# Fitting an antibody Fv to an acidic helical surface

How do you bind a helical surface where carboxylates sit right beside hydrophobic side chains? Covering the nonpolar patches means crowding the acids, which give up water at a cost. That is the problem posed by this site on a TetR family transcriptional regulator from Pseudomonas. All structures and outcomes here come from computational prediction and assessment of the interface, not from measurement.

Target sequence: MAFDRTQQLEQALLAVIAAATKMGVSSDALCAEAVGGLMADRNWQWSLSEHKHGAADEIEEALTKYLLAGVAKSPPTYRESPLL

Starting Fv: VH: EVQLQESGPSLVKPSQTLSLTCSVTGDSITSGRDSWIRKFPGNKLEYMGYILDGGLRAYHPSLKSRISITRDTSKNQYYLQLNSVTTEDTATYYCARIGRHYWGQGTSVTVSS VL: DIVLTQSPATLSVTPGDSVSLSCRASQSFMSFVHWYQQKSHESPRLLIKYISSRMSGIPSRFSGSGSGTDFTLSINSVETEDFGMYFCQQSYAPLYTFGGGTKLEIK

Predicted complex (target, then binder):
């Protein structure tokens, strides 16, 4: 089903973001670099210009979900998200 | 074509609850960032909050004790409740699906005795 | 939380002038800056997404640029339909915020 694949792709994207953060790469820097690459048409062989806005929008939404879930599970003391 | 439309009261008394509905037509709301934004007198915009799938919510810190955003996908609607309103809550209220670039036309709400 | 500071608060110009509107962020967040226009009695309209990407139907006289904490919306040769409010908005942090706005008005 199309919606199952959409959910699977979103979960895969979130897992990649989470794994990068565990490896010491800021989730915001990761996603910003990816969006910047899509907007700048960095000549990635798989990247198509007609999909750049849609792909960037999915990255933006995934980053939002990742950060919001992290904020909701933070310790009682206020801390910034793993963005930093 | 996708349209969002706000509905609810235009006048609410202080201390009451403001309840607004956003009705979405032309597309199904099954996910996304279903948002409420308000514009104060003086042309300042405030992002009040949004709801995501999975029950995740984000609310403006000054509102978090009295705001609730909920969604009913079977009705293709989402809702704002703002408790204990004061005259400082007088604003034009917009529903929006930011990731999809759609905004309602806005509804003016006055909080007055 | 991220504060977006827009300047100037008001910009008075004659049609045909070229202008630049500033948005400064309290933290660096790079790609997640967007620009909206709001004319009197209208809903906000998305002009530019991800710093510099113009939305379909937006005239080429609008352009966006910037990096780090400093972002700019440029309008080359302002037309009479361009007067109104302009807002930057960030979608980097979960608590999205708007800048305070710049009013573009006729001189």
């Amino acid at each position: 089903m199309a919606f199952d694949r959409t959910q699977q792709l979103e979960q895969a994207l979130l897992a990649v973001i989470a794994a990068a953060t565990k490896m010491g790469v800021s989730s915001d820097a990761l996603c910003a670099e990816a969006v910047g690459g899509l907007m700048a048409d960095r000549n990635w062989q798989w990247s198509l210009s007609e999909h750049k806005h849609g792909a960037a929008d999915e990255i933006e939404e995934a980053l939002t979900k990742y950060l919001l879930a992290g904020v909701a599970k933070s310790p009682p003391t206020y801390r910034e998200s793993p963005l930093l | 074509e996708v349209q969002l439309q706000e509905s609810g009261p235009s006048l609410v008394k202080p201390s009451q609850t403001l309840s607004l509905t956003c009705s979405v037509t032309g597309d199904s709301i099954t996910s996304g960032r279903d948002s409420w934004i308000r514009k104060f007198p003086g042309n300042k915009l405030e992002y009040m909050g949004y709801i995501l799938d999975g029950g995740l919510r984000a609310y403006h810190p000054s509102l978090k004790s009295r705001i609730s955003i909920t969604r009913d996908t079977s009705k293709n609607q989402y809702y704002l409740q703002l408790n204990s309103v004061t005259t400082e809550d007088t604003a034009t209220y917009y529903c929006a699906r930011i990731g999809r670039h759609y905004w309602g036309q806005g509804t003016s709400v006055t909080v007055s005795s | 939380d991220i504060v977006l500071t827009q300047s100037p608060a008001t910009l008075s110009v004659t049609p045909g002038d070229s202008v630049s509107l500033s948005c400064r962020a309290s933290q660096s967040f790079m790609s997640f800056v967007h620009w909206y226009q709001q004319k009197s009695h209208e809903s906000p309209r998305l002009l530019i997404k991800y710093i510099s990407s113009r939305m379909s139907g937006i005239p080429s006289r609008f352009s966006g640029s910037g990096s780090g904490t400093d972002f700019t919306l440029s309008i080359n040769s302002v037309e009479t339909e361009d007067f109104g409010m302009y807002f930057c908005q960030q979608s980097y942090a979960p608590l999205y915020t708007f800048g305070g706005g710049t009013k573009l008005e006729i001189k």

Numbering is sequential along each chain, rather than by an antibody scheme. Antibody residues are marked heavy or light, and unmarked ones belong to the target.

## Heavy CDR-H2 and the light-chain rim

Round 1 pairs L to D at heavy position 52 with Y to R at light position 92, in CDR-L3. The leucine only grazes T64, K65 and L68, while the tyrosine lies against D28 and hydrogen-bonds to it. What happens to predicted binding is that it stays put, so we keep the starting design. The pose shifts, with the aspartate brushing K65 and the arginine forming a salt bridge to D28. That bridge may just repay its desolvation cost, or the two mutations may cancel.

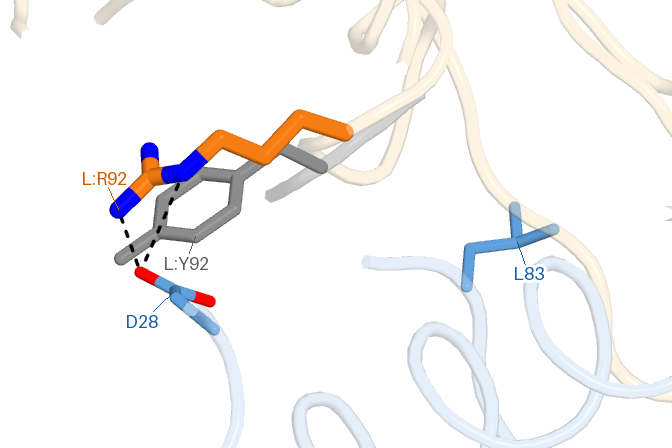
Light Y to R at position 92 near D28 and L83, with the old side chain gray, the new one orange and the target's residues blue. The close-ups each come from a single predicted structure, whose polar contacts are dashed; the discussion ignores those that don't recur across predictions.

Round 2 tries D to S at heavy position 53, where the aspartate pairs with K65 but sits near the like charge of E10. I'd call this neutral for predicted binding, and it is not kept. In a shifted pose, serine hydrogen-bonds to K65 and heavy L52 settles against L68. Losing an attraction and a repulsion together plausibly comes out even.

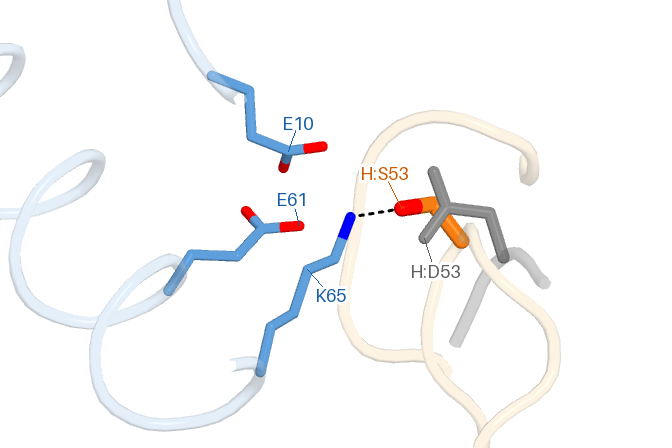
Heavy D to S at position 53, with E10, E61 and K65.

Round 3 changes L to Q at heavy position 56, which rests on L68. After this mutation, the Fv likely binds as before, and leucine stays. Glutamine finds no lasting partner, while heavy R100 picks up a salt bridge to E58. Either the leucine contact is worth little or the new bridge offsets its loss.

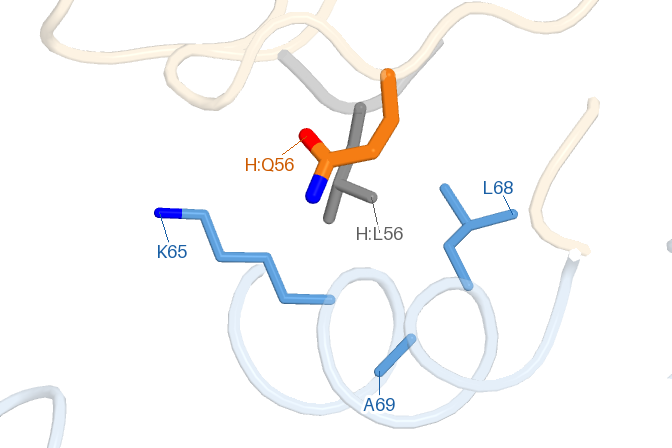
Heavy L to Q at position 56, with K65, L68 and A69.

Round 4 makes S to R at light position 53, a CDR-L2 serine that touches H53 and hydrogen-bonds to it. Carrying arginine, the modelled complex appears far less stable than the current lead, so we drop it. No reliable pose emerges, and I can only guess that the long, charged side chain fits badly here.

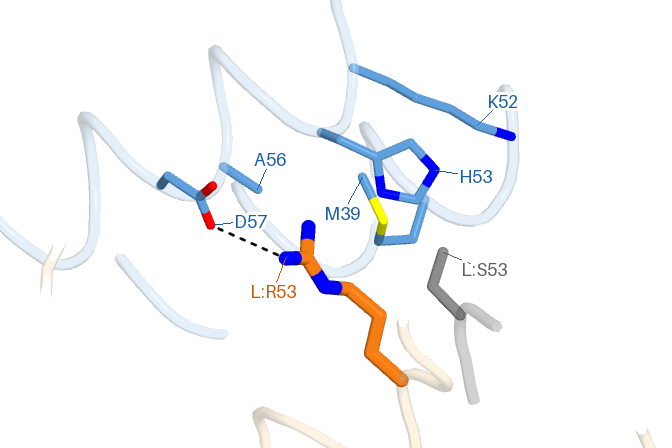
Light S to R at position 53, with M39, K52, H53, A56 and D57.

Round 5 combines D to S at heavy position 53, between E10 and K65, with S to N at light position 31. That CDR-L1 serine contacts V35 and hydrogen-bonds to the A32 backbone. Predicted binding goes up, and this becomes the current lead.

The pose moves, and heavy S53 hydrogen-bonds to E61 and K65. Light N31 keeps the backbone bond and now lies against A32. Elsewhere, heavy R100 pairs with E58, light Y50 bonds to E60 and light M55 meets H53. Since the heavy mutation alone is neutral, the asparagine probably matters, though it may need its partner.

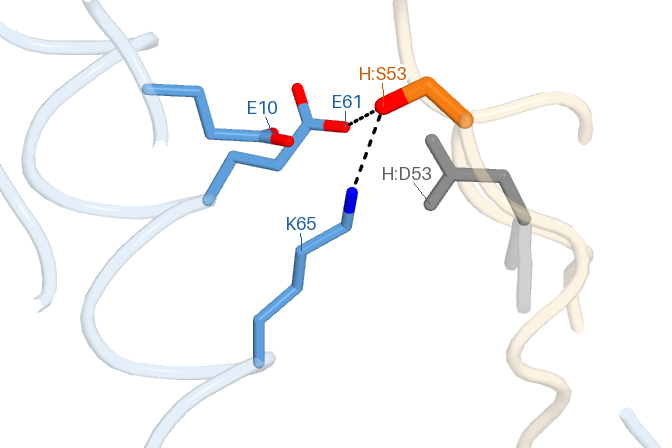
Heavy D to S at position 53, shown beside E10, E61 and K65.

Round 6 tries S to K at light position 53, where serine now touches M39 and still bonds to H53. I'd call lysine a loser for predicted binding, and serine stays. Lysine keeps the M39 contact but gives up the H53 bond, and light Y50 loses its bond to the A56 backbone. Together with the arginine result, this suggests that long cations disturb a spot suited to a small hydroxyl.

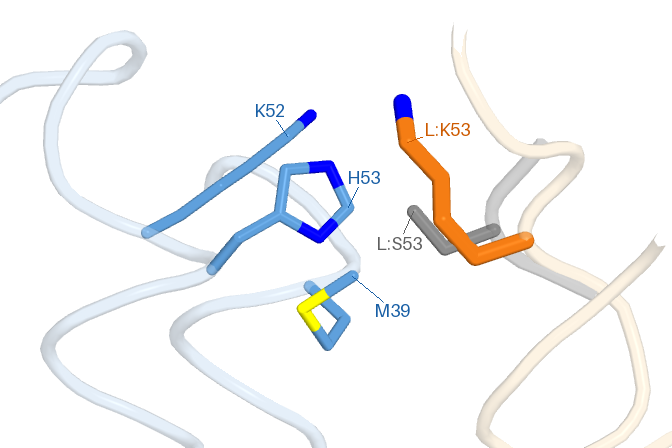
Light S to K at position 53, with M39, K52 and H53.

## Around E60 and the neighbouring helix face

Round 7 makes Y to F at light position 96, removing a CDR-L3 hydroxyl that bonds to E60. The Fv likely binds as before, so the current lead stands. Phenylalanine only skims E60 and T64, but the pose adjusts and light H34 bonds to E60. The carboxylate seems able to trade one donor for another.

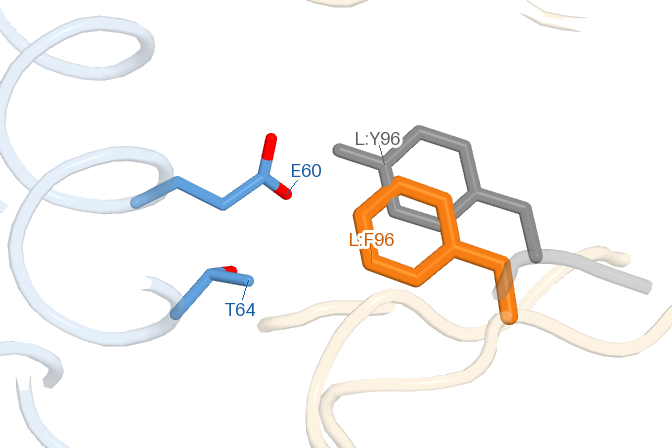
Light Y to F at position 96, with E60 and T64.

Round 8 changes R to S at heavy position 33, a CDR-H1 arginine salt-bridged to E60. Carrying serine, the modelled complex appears more stable than the current lead and replaces it.

Serine hydrogen-bonds to E61 as the pose shifts. E60 gains light H34 and the framework residue light K49 as partners, and light F32 meets V35. In exchange, light Y50 lets go of E60, light S53 of M39 and light M55 of H53. My reading is that removing a bulky arginine lets the Fv seat better while the light chain takes care of the charge.

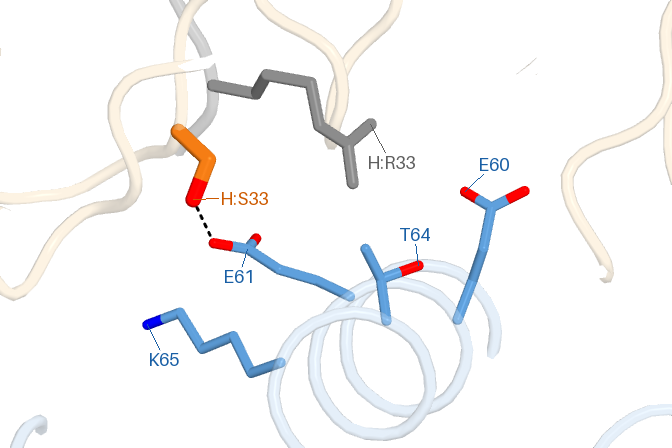
Heavy R to S at position 33, with E60, E61, T64 and K65.

Round 9 revisits L to Q at heavy position 56, where leucine now just brushes R79. Predicted binding stays put, and we keep leucine. Glutamine again has no steady contact, which suggests this position contributes little.

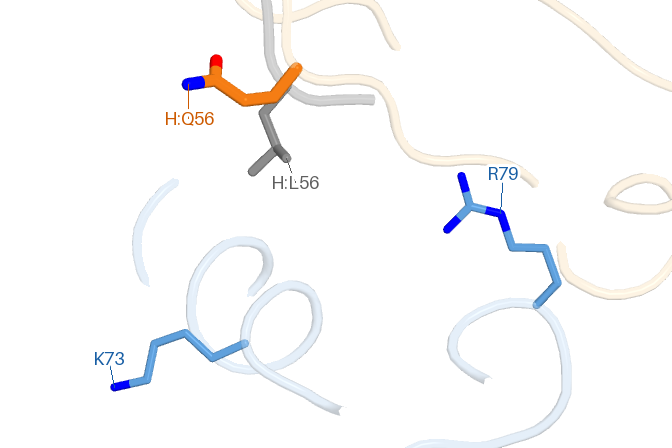
Heavy L to Q at position 56, with K73 and R79.

Round 10 pairs L to K at heavy position 52 with F to R at light position 32. The leucine leans on K65, and the phenylalanine nestles among C31, A32, V35, E60 and L63. I'd call the pair a severe loser for predicted binding, and it is discarded. There is no trustworthy pose to inspect. Arginine in a largely nonpolar pocket and lysine beside K65 are both plausible culprits, and this round cannot separate them.

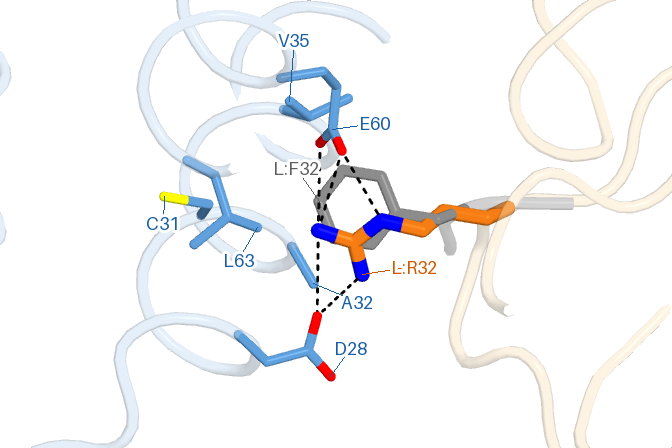
Light F to R at position 32, with D28, C31, A32, V35, E60 and L63.

## The light-chain loops from D28 to T64

Round 11 tries Y to R at light position 96, where tyrosine now lies against T64 and bonds to it. With arginine, the Fv likely binds about as well, so tyrosine stays. Arginine keeps a T64 bond and bridges to E60, while heavy Y50 reaches T64 and light Y50 bonds to E60. However, light F32 loses V35 and light Y50 loses the D57 backbone, so gains and losses may balance.

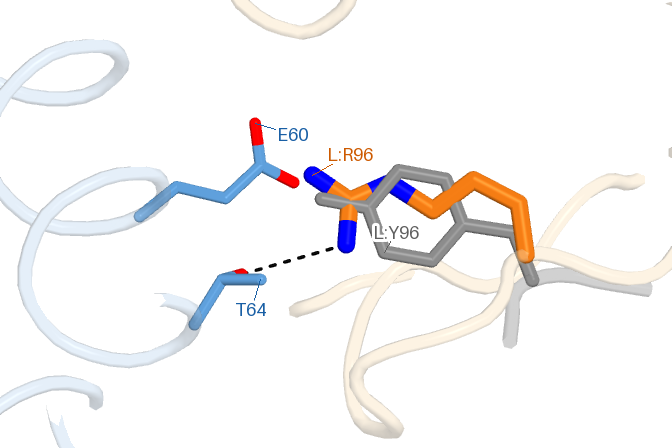
Light Y to R at position 96, with E60 and T64 and the old binder laid onto the new pose.

Round 12 makes Y to L at light position 92, replacing the tyrosine that covers and hydrogen-bonds to D28. The modelled complex appears more stable than the current lead, so leucine is carried forward. It still rests on D28, without the hydrogen bond. The contacts don't explain the gain, though a smaller side chain may simply fit more easily.

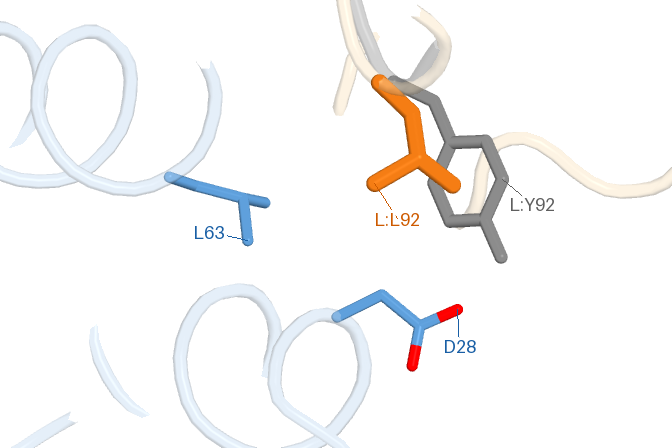
Light Y to L at position 92, with D28 and L63.

Round 13 combines N to D at light position 31 with Y to W at light position 96. The asparagine touches A32 and bonds to its backbone, and the tyrosine does both with T64. Predicted binding goes down, and neither mutation is kept. Aspartate leaves A32 for the G36 backbone, tryptophan keeps T64 and also touches E60, and heavy R100 pairs with D57. I suspect the lost A32 contact and added negative charge, but tryptophan's bulk could also be responsible.

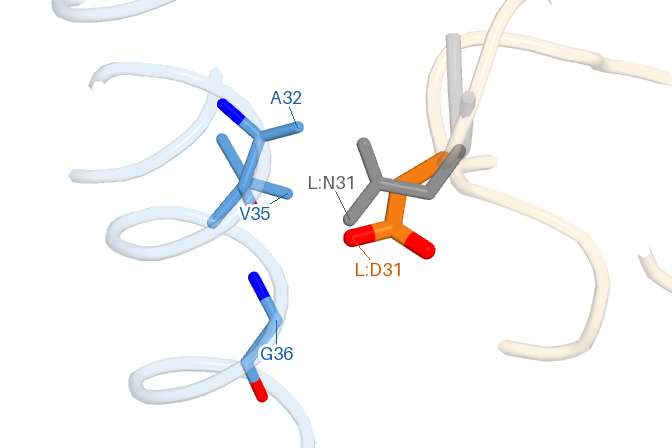
Light N to D at position 31, with A32, V35 and G36.

Round 14 changes Y to M at light position 50. This CDR-L2 tyrosine covers V35, M39 and A56, and hydrogen-bonds to D57 and the backbones of A56 and D57. I'd call methionine a loser for predicted binding, so tyrosine stays.

Methionine keeps only V35 and M39, while light F32 slips off E60 and light S53 moves its packing from H53 to M39. Heavy H101 bonds to D57 and light K49 touches A56, evidently without making up the difference. The site seems to need tyrosine's combination of packing and polar bonds.

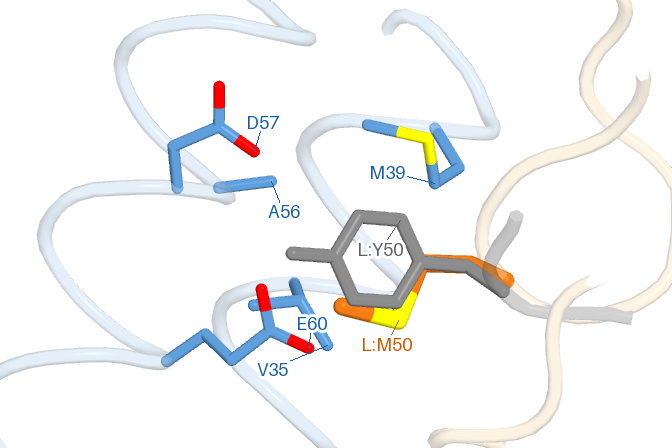
Light Y to M at position 50, with V35, M39, A56, D57 and E60.

Round 15 pairs Y to H at that same light position 50 with S to K at light position 91, a serine tucked against E60 and bonded to it. After these mutations, the Fv likely binds much more loosely, and both are dropped.

Light H50 keeps the packing but trades the A56 and D57 bonds for one to E60, which light K91 also bridges. Light K49 gives up E60 and touches H53, light S53 loses its H53 bond, and heavy R100 loses E58. Crowding around E60 may disrupt the wider network, though neither mutation can be blamed alone.

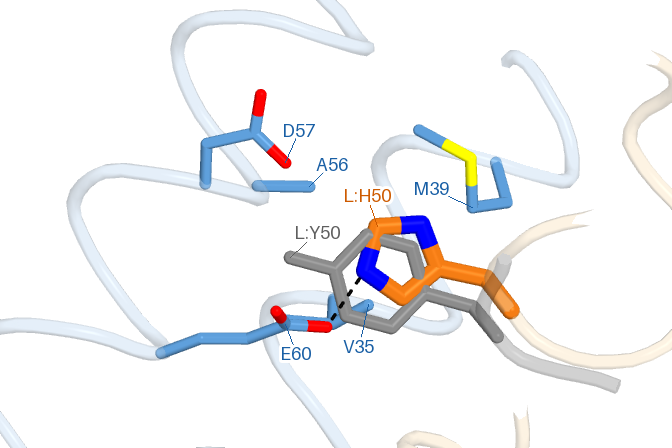
Light Y to H at position 50, with V35, M39, A56, D57 and E60.

## What this surface asks of a binder

The best design comes from round 12, with serines at heavy 33 and 53, asparagine at light 31 and leucine at light 92. Its predicted binding is far better than the starting Fv's, with moderate confidence in the modelled interface.

Final Fv: VH: EVQLQESGPSLVKPSQTLSLTCSVTGDSITSGSDSWIRKFPGNKLEYMGYILSGGLRAYHPSLKSRISITRDTSKNQYYLQLNSVTTEDTATYYCARIGRHYWGQGTSVTVSS VL: DIVLTQSPATLSVTPGDSVSLSCRASQSFMNFVHWYQQKSHESPRLLIKYISSRMSGIPSRFSGSGSGTDFTLSINSVETEDFGMYFCQQSLAPLYTFGGGTKLEIK

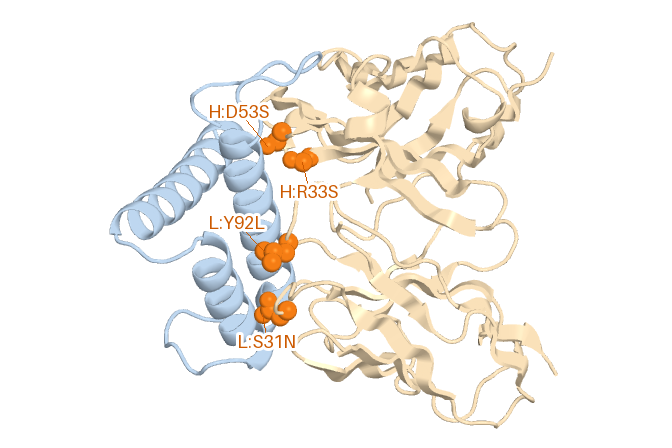
The whole final complex, with the target pale blue, the Fv pale orange and side chains that differ from the start as orange spheres.

The predictions favor an interface carried largely by two aromatics: light F32 against the patch around V35 and L63, and light Y50 spanning M39, A56 and D57. Around them, they favor serines at light 53 by H53, heavy 33 by E61 and heavy 53 by K65 and E10, the last in company with light N31 on A32. Leucine is preferred to tyrosine at light 92. E60 is served by light H34, K49 and S91, and E58 by heavy R100. Heavy 56 tolerates glutamine, and light 96 tolerates phenylalanine or arginine.

The models argue against long cations at light 53, replacing light Y50, and adding positive charge just because the target is acidic. No mutation that introduces arginine or lysine improves predicted binding here, whereas removing one arginine does.